Shaping a minibinder for a putative acetyltransferase

How does a small protein grip a surface that is both oily and charged? The target, a putative acetyltransferase from Bacillota, presents a site where aromatic and aliphatic side chains lie among acidic and basic ones. Covering a nonpolar group tends to pay, but covering a polar one strips away water that the binder must replace with a suitable partner.

Target sequence: MSIYIESVDSFNINEVKNLKIAKKQFHFIETITDCLNEAMKSSQWHPIAIYKGNIVVGFAIYGCFGENKETWIDRILIDEQHQRKGYGREAMKLLINLVLNKYDINTIYLSIVRNNDIARALYEELGFRYTSIDDLNGELIFKYNKH

Starting binder, 81 residues: MLRPPPASPEEVEARMRALAERYPDIAYFFDEAAGEYVFRVRSGDEVHELRGRSLAELAESLNRNPEILRRLLVRNVEEQQ

The predicted pose of the binder on its target:
């Protein structure tokens, strides 16, 4: 069975809301439900469910903004019971290809909290590079450029 | 979207001042007529502002829509390079 992604919809939204965040990620103050509700108020954000076989194992959001098509992938979240199996890496590869093709763009942005070395290492391995810009909350902004 | 705890209003202001000092298309000032602190980002023909009568209000406006401002800051910096 392989990893695939689908839009969050009425059939999978409860499974997505039930994803469990690992306890070592306690510094996050937003619930998955809050994140989904915020994303669904905007036609520009697209929440997705990450599947392994018939099981939702994760969640992410992507969006494209403005006439310059500034494209963002916001955080991959993998359920705590499914971590360390490469699902986040595979989901990011799928998302990168999806947004590059859907929006016909060359550049993708994301941000990470400071001291999230695991996420930083993964994104750098996938080709993201730190832009030397922090946002106003102190998150590090990274950029992917298509070859 | 999962977010870290928000930065203090003082920390947000310090970052706004630093960006305004570094980049000519970014401004941070007090609007005397409106009685508001203003953080403004210009990128080509686009202009976006955060406003608040206090530092706490200004920081709160950031928390309502941080992704849009992040995108504009990145665009502004890349136009300077």
């Amino acid at each position: 069975m392989s990893i695939y992604i689908e839009s969050v919809d009425s059939f999978n939204i409860n499974e997505v809301k039930n994803l469990k965040i690992a306890k070592k990620q306690f510094h996050f103050i937003e619930t998955i439900t809050d994140c989904l509700n915020e994303a669904m108020k905007s036609s520009q954000w697209h929440p997705i469910a990450i599947y392994k076989g018939n099981i939702v194992v994760g969640f992410a959001i992507y969006g494209c903004f403005g006439e310059n098509k500034e494209t963002w992938i916001d955080r991959i979240l993998i359920d705590e019971q499914h971590q360390r199996k490469g699902y986040g890496r595979e989901a990011m590869k799928l998302l990168i290809n999806l947004v590059l093709n859907k929006y016909d763009i060359n550049t993708i942005y994301l941000s990470i909290v400071r001291n999230n070395d695991i996420a930083r290492a993964l994104y750098e391995e996938l080709g993201f590079r730190y832009t030397s810009i922090d946002d106003l909350n102190g998150e590090l902004i990274f950029k992917y450029n298509k070859h | 979207m999962l977010r870290p705890p928000p930065a203090s209003p003082e920390e947000v202001e310090a970052r706004m001042r630093a960006l305004a000092e570094r980049y000519p298309d970014i401004a941070y000032f007090f609007d005397e007529a409106a009685g508001e602190y203003v953080f403004r980002v210009r990128s080509g023909d686009e202009v976006h502002e955060l406003r608040g009568r206090s530092l706490a209000e200004l920081a709160e406006s950031l928390n309502r829509n941080p992704e849009i401002l992040r995108r504009l800051l990145v665009r502004n910096v890349e136009e300077q390079q």

Every structure and every effect on binding here is a computational judgment of a predicted interface, and none is measured. Each mutant is made from the current lead, the best design so far, and all swaps are in the binder.

Problem: Does the Pro5→Ala + Glu67→Gly + Arg70→Tyr + Arg71→Gln mutant bind less or more avidly than the starting design?

Solution: Less avidly, by prediction. One swap lies in the binder's opening loop and three in its second helix. Neither design can be placed reliably on the target, so contacts cannot explain the loss.

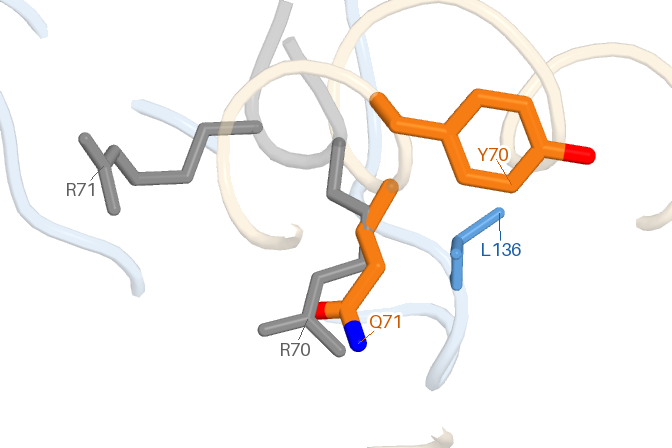
Arg70→Tyr + Arg71→Gln near target Leu136, with the old binder laid onto the new pose, old side chains gray, new ones orange and the target blue. These views use one predicted model apiece and draw its polar contacts as dashes; a bond that most other predictions lack is treated as absent in the text.

Problem: Could Arg15→Thr weaken the interaction?

Solution: Yes, it is predicted to. The binding geometry remains uncertain. Threonine branches close to the backbone and may suit the first helix less well than arginine. The starting design stays.

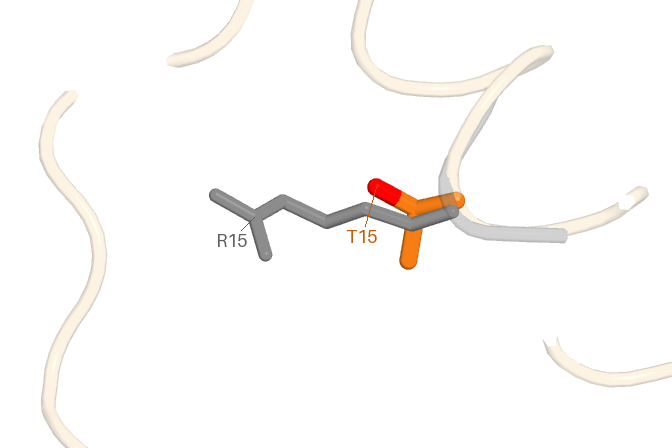
Arg15→Thr, with the old binder laid onto the new pose and no target residue near enough to draw.

Problem: What is your call on Glu79→Ala: keep, cut or indifferent?

Solution: Keep; predicted binding improves, and this becomes the current lead. The binder now takes up a credible position on the target. Yet its Ala79, late in the second helix, makes no consistent contact there, so the reason for the gain is unclear.

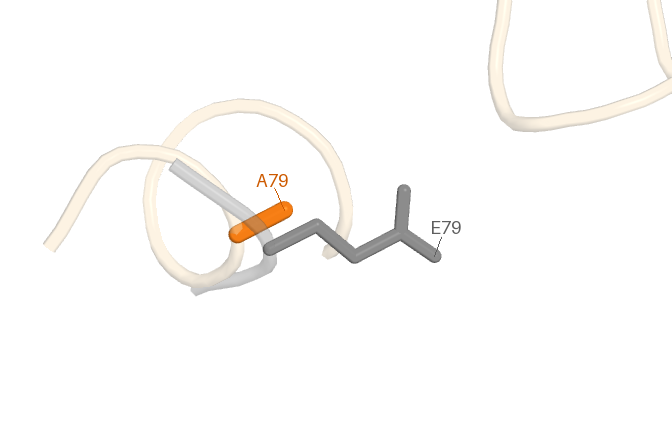
Glu79→Ala, with no target residue near enough to draw.

Problem: Does Arg70→Ile reduce binding?

Solution: Yes, the computed drop is large. Binder Arg70 lies against target Trp72 and Ile141 and forms a salt bridge with target Asp74. Isoleucine offers nonpolar bulk without the reach or the polar tip, and the mutant has no dependable placement.

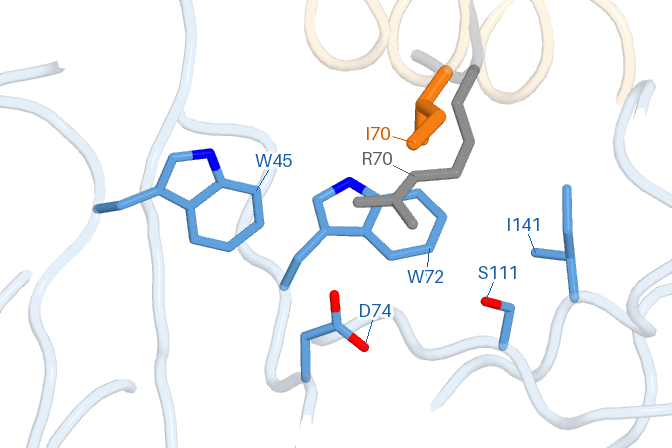
Arg70→Ile among target Trp45, Trp72, Asp74, Ser111 and Ile141.

Problem: If Met1→Arg + Met16→His + Arg70→Glu + Leu73→Phe were built, would it beat the current lead?

Solution: Probably not; it is expected to fall far short. In the lead, binder Met1 grazes the target, Met16 rests on target Leu136, and Leu73 has no regular partner. The mutant loses its defined position. Glutamate at binder position 70 could repel target Asp74, though four simultaneous swaps leave the blame unassigned.

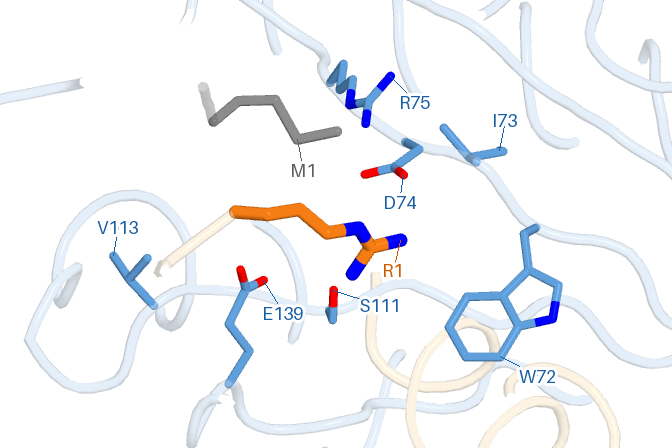
Met1→Arg, with the mutant laid onto the earlier pose, near target Trp72, Asp74, Arg75 and Glu139.

Problem: Would you expect Pro5→Phe + Val12→Trp + Arg70→Tyr + Arg71→Ile to bind less or more avidly?

Solution: Less avidly in the prediction, with no trustworthy geometry. In the lead, binder Pro5 meets target Ile29, and binder Val12 skims target Leu136 and Asn137. The two arginines pair with target Asp74 and Glu70. Removing both salt bridges may hurt, as may the added bulk elsewhere.

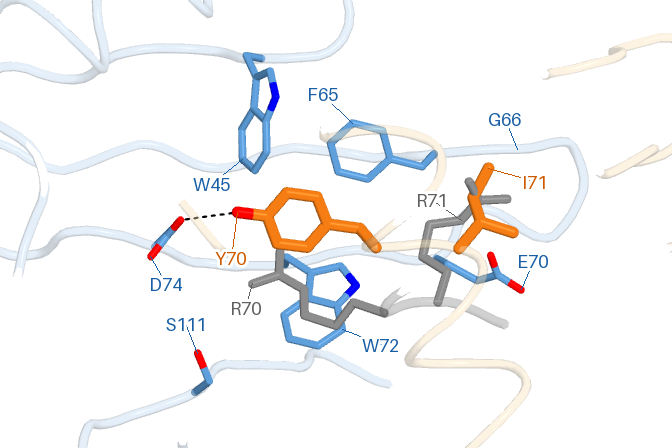
Arg70→Tyr + Arg71→Ile near target Phe65, Glu70, Trp72 and Asp74.

Problem: Could Leu19→Val + Arg70→Leu + Arg71→Tyr + Arg75→Tyr weaken the interaction?

Solution: Yes, a severe weakening is predicted, and the placement becomes uncertain. Binder Leu19 only brushes target Leu136, but the three arginines supply salt bridges, the first to target Asp74 and the others to target Glu70. Leaving those acids unpaired is a plausible cause, although no swap is isolated.

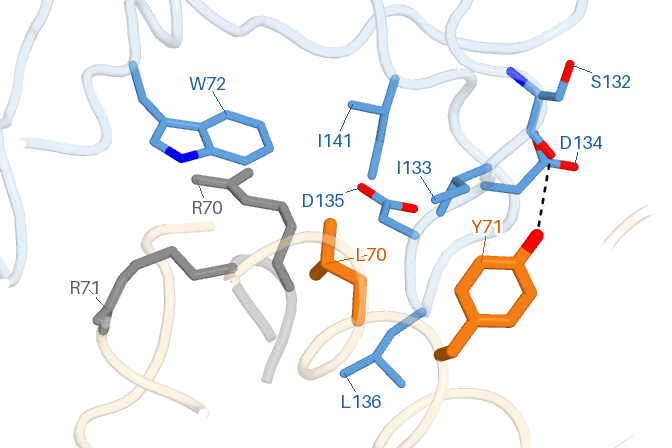
Arg70→Leu + Arg71→Tyr near target Trp72, Ile133, Asp135, Leu136 and Ile141.

Problem: Keep, cut or indifferent for Ser8→Pro + Leu62→Val?

Solution: Keep; modelled binding improves greatly, and both swaps carry forward. Binder position 8 has no lasting contact before or after, while position 62 touches target Leu136 either way. Elsewhere, binder Leu2 and Arg3 gain contacts with target Thr31 and Ile29, and the second helix gives up some packing. Proline may stiffen the opening loop, or the smaller valine may let the binder settle differently; their contributions cannot be separated.

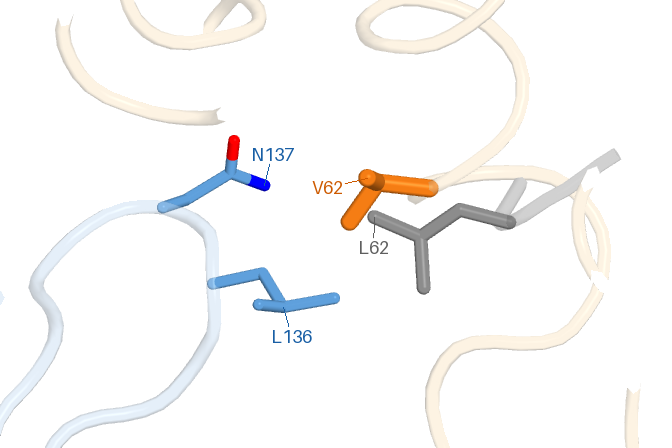
Leu62→Val beside target Leu136 and Asn137.

Problem: Does Leu19→Tyr reduce binding?

Solution: No, it increases predicted binding and joins the current lead. From the first helix, leucine scarcely reaches target Leu136. Tyrosine lies against it and hydrogen-bonds to the backbone of target Asp134, so its ring and hydroxyl appear to serve both the oily and polar parts of this loop. Binder Arg15 also gains a hydrogen bond to the backbone of target Leu136, and binder Arg75 regains packing against target Glu70.

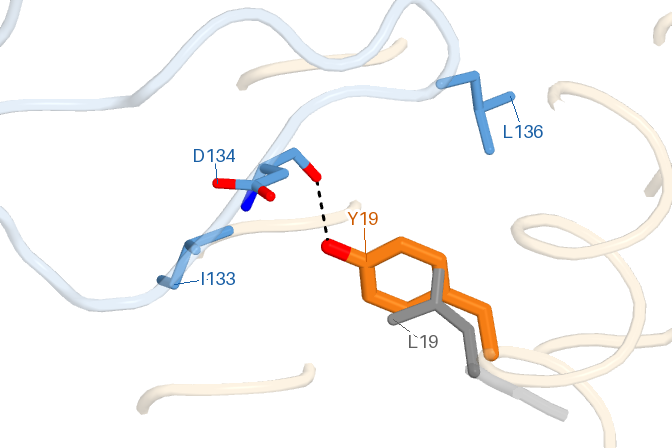
Leu19→Tyr beside target Ile133, Asp134 and Leu136.

Problem: Assuming Pro5→Lys were built, would it beat the current lead?

Solution: Probably not; they come out about even in the prediction, so the lead stays. Proline touches target His27 and Ile29. Lysine keeps the latter contact and forms a backbone-to-backbone hydrogen bond with His27, plausibly through the amide hydrogen that proline lacks. Neighbouring binder residues gain some contacts and lose others, perhaps cancelling out.

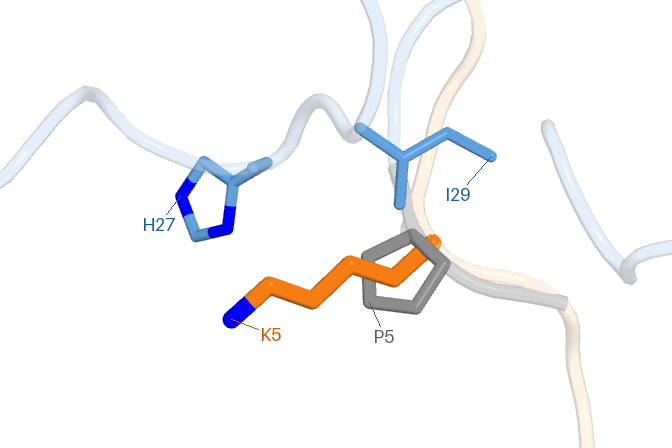
Pro5→Lys beside target His27 and Ile29.

Problem: Can you tell me whether Arg70→Val binds less or more avidly?

Solution: Less avidly, as computed. In the current lead, this arginine touches target Trp72, pairs with Asp74 and hydrogen-bonds to Ser111. Valine contacts target Trp72 and Ile141 but makes neither polar interaction, suggesting that packing alone is insufficient here.

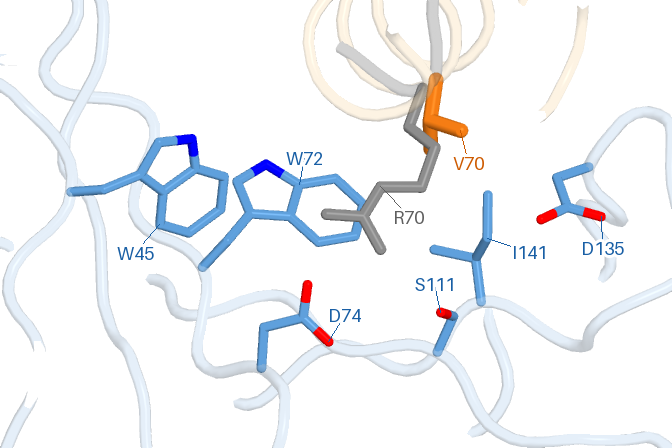
Arg70→Val among target Trp72, Asp74, Ser111 and Ile141.

Problem: Could Val74→Ile weaken the interaction?

Solution: Yes, weaker binding is expected. This valine in the second helix sits against target Tyr109, Ile133 and Ile141. Isoleucine keeps those neighbours and adds target Trp72, but binder Arg75 loses its packing against target Glu70. The extra carbon may nudge the helix out of place: touching more residues need not mean fitting better.

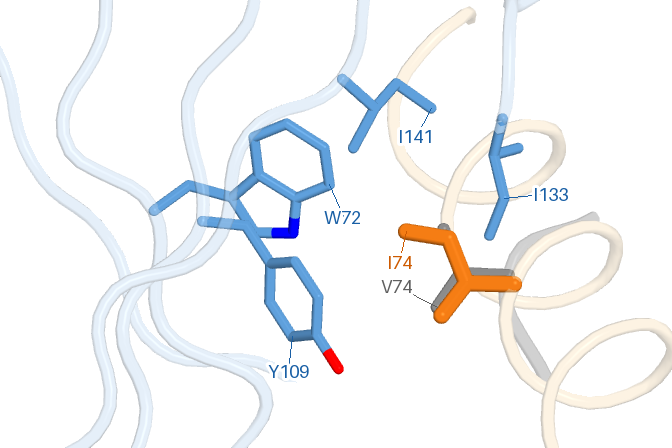
Val74→Ile among target Trp72, Tyr109, Ile133 and Ile141.

Problem: Give me a call on Tyr19→Arg: keep, cut or indifferent?

Solution: Cut; predicted binding worsens sharply. Arginine retains both the hydrogen bond to the backbone of target Asp134 and the contact with target Leu136, so the local contacts do not explain it. Binder Leu2, Val74 and Arg75 each lose some packing, which may reflect a wider shift.

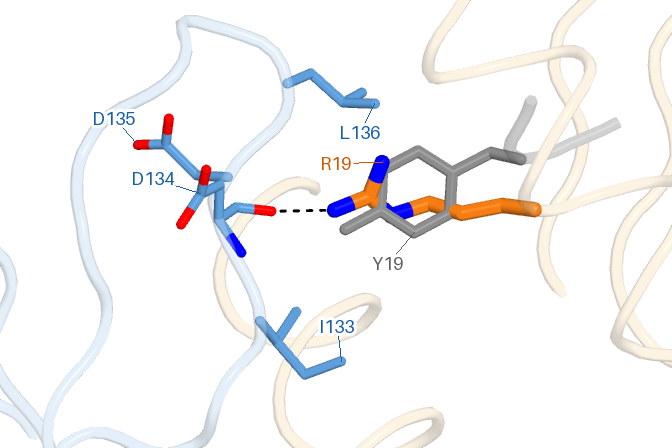
Tyr19→Arg beside target Ile133, Asp134, Asp135 and Leu136.

Problem: Does Pro5→Lys + Asn63→Ala + Pro66→Ala + Glu67→His reduce binding?

Solution: No, computed binding increases, and all four swaps enter the current lead. Binder Glu67 touches target Trp45 but sits near the like charge of target Glu38. Histidine removes that repulsion and meets the target's aromatic Trp45, Phe65 and Trp72. Binder Lys5 makes backbone hydrogen bonds with target His27 and Asn137, while the swap at 63 gives up a hydrogen bond to that same asparagine. Binder Ala66 has no persistent contact but may steady the helix, and binder Met1 gains packing against target Cys35, Glu38 and Trp45. Pro5→Lys alone makes little difference, and no single swap can claim the gain.

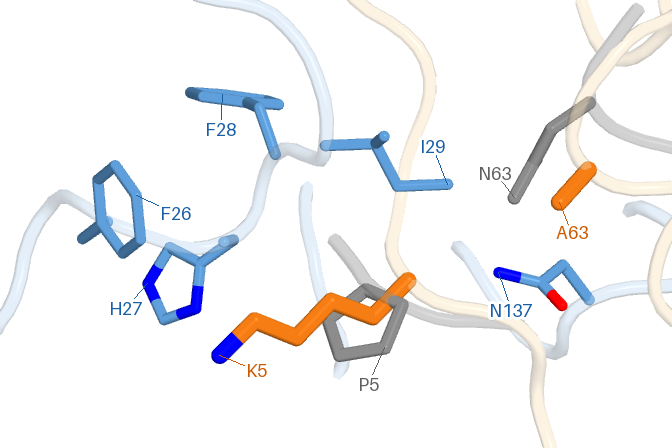
Pro5→Lys + Asn63→Ala near target Phe26, His27, Phe28, Ile29 and Asn137.

Problem: If Arg70→Val were built on this lead, would it come out ahead?

Solution: Probably not; it is again predicted to fall short. The arginine now forms salt bridges with target Asp135 and Glu139 and hydrogen-bonds to target Ser111. Valine preserves packing against target Trp72, Asp135 and Ile141 but loses those polar links. Binder Met1 also loses part of its hold.

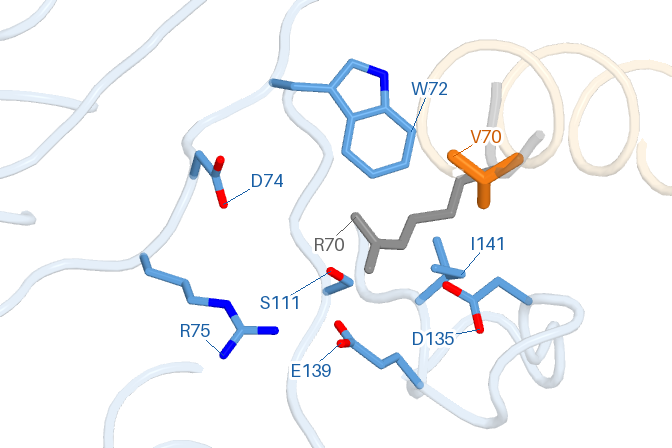
Arg70→Val among target Trp72, Ser111, Asp135, Glu139 and Ile141.

Problem: Does Arg71→Glu + Glu78→Phe bind less or more avidly than the current lead?

Solution: Far less avidly, by prediction. Binder Arg71 lies against target Phe65 and Trp72 and pairs with target Glu70; glutamate keeps only Phe65. Binder Glu78 hydrogen-bonds to target Tyr109 and pairs with target Lys143; phenylalanine merely touches both. Each swap removes a complementary charge, so either or both could be responsible.

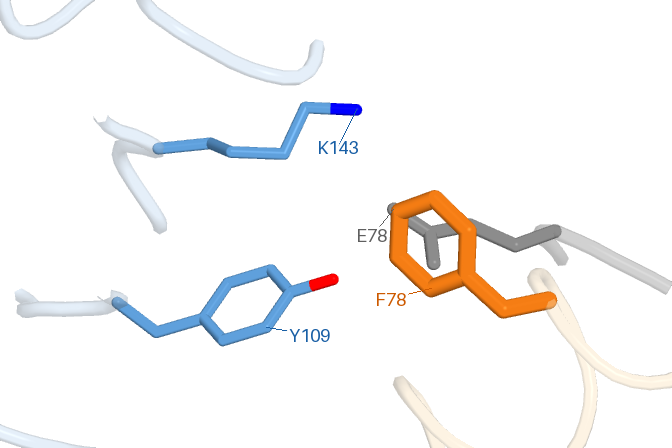
Glu78→Phe beside target Tyr109 and Lys143.

Problem: Could Arg70→Gln weaken the interaction?

Solution: Unlikely; modelled binding stays similar, and the lead keeps its arginine. Glutamine rests against target Trp72, Asp135 and Ile141 and hydrogen-bonds to Ser111 and Asp135. It forfeits the salt bridges but avoids the like charge of target Arg75. Set beside valine, this suggests that reach and hydrogen bonding matter more here than positive charge.

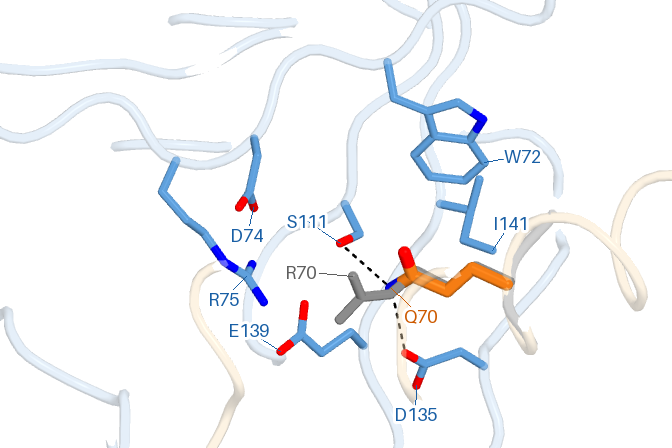
Arg70→Gln among target Trp72, Arg75, Ser111, Asp135 and Ile141.

Problem: What do you say to Arg71→Trp: keep, cut or indifferent?

Solution: Cut; predicted binding is much worse. Tryptophan touches target Phe65, Gly66 and Glu70, but loses target Trp72 and cannot form a salt bridge. Binder Arg75 loses its own bridge to target Glu70 too. An aromatic ring seems a poor substitute for charge pairing at this spot.

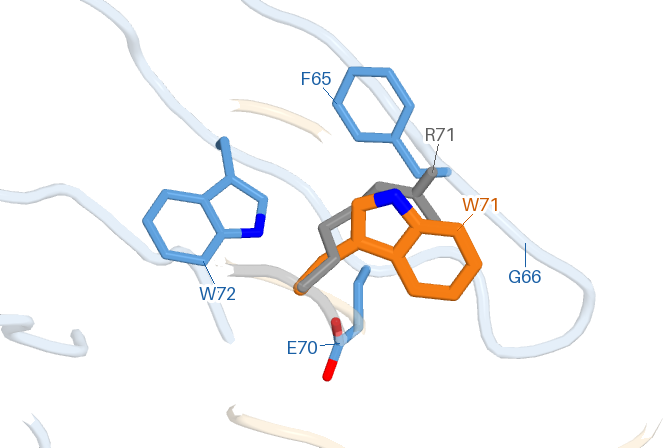
Arg71→Trp among target Phe65, Gly66, Glu70 and Trp72.

The best design overall carries Pro5→Lys + Ser8→Pro + Leu19→Tyr + Leu62→Val + Asn63→Ala + Pro66→Ala + Glu67→His + Glu79→Ala. Its interface is modelled with confidence, and it is predicted to bind far better than the start.

Final sequence: MLRPKPAPPEEVEARMRAYAERYPDIAYFFDEAAGEYVFRVRSGDEVHELRGRSLAELAESVARNAHILRRLLVRNVEAQQ

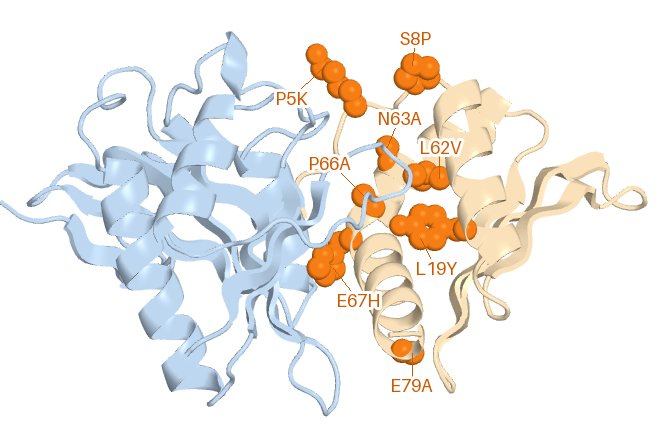
The whole final complex, with the target pale blue, the binder pale orange and side chains that differ from the start as orange spheres.

So what does this target want? The predictions favor a second helix that combines packing with polar partners. Binder position 70 does best with a long hydrogen-bonding side chain, arginine or glutamine, lying against target Trp72 and reaching Ser111 and Asp135. Position 71 favors arginine facing target Glu70, and position 74 prefers valine to the larger isoleucine. The favored design also sets binder His67 among the target's aromatics, binder Arg75 by target Glu70 and binder Glu78 by target Lys143, though none of these is tested alone.

Around target Leu136, the predictions favor tyrosine at binder position 19, which also bonds to the loop's backbone, with binder Met16, Phe39, Val62 and Leu73 supplying nonpolar cover. The binder's opening loop adds backbone hydrogen bonds to target His27, Ile29, Asp74 and Asn137.

The choices to avoid, by these predictions, are short aliphatic side chains at binder position 70, tryptophan at 71, arginine at 19, and combinations that strip the second helix of its salt bridges.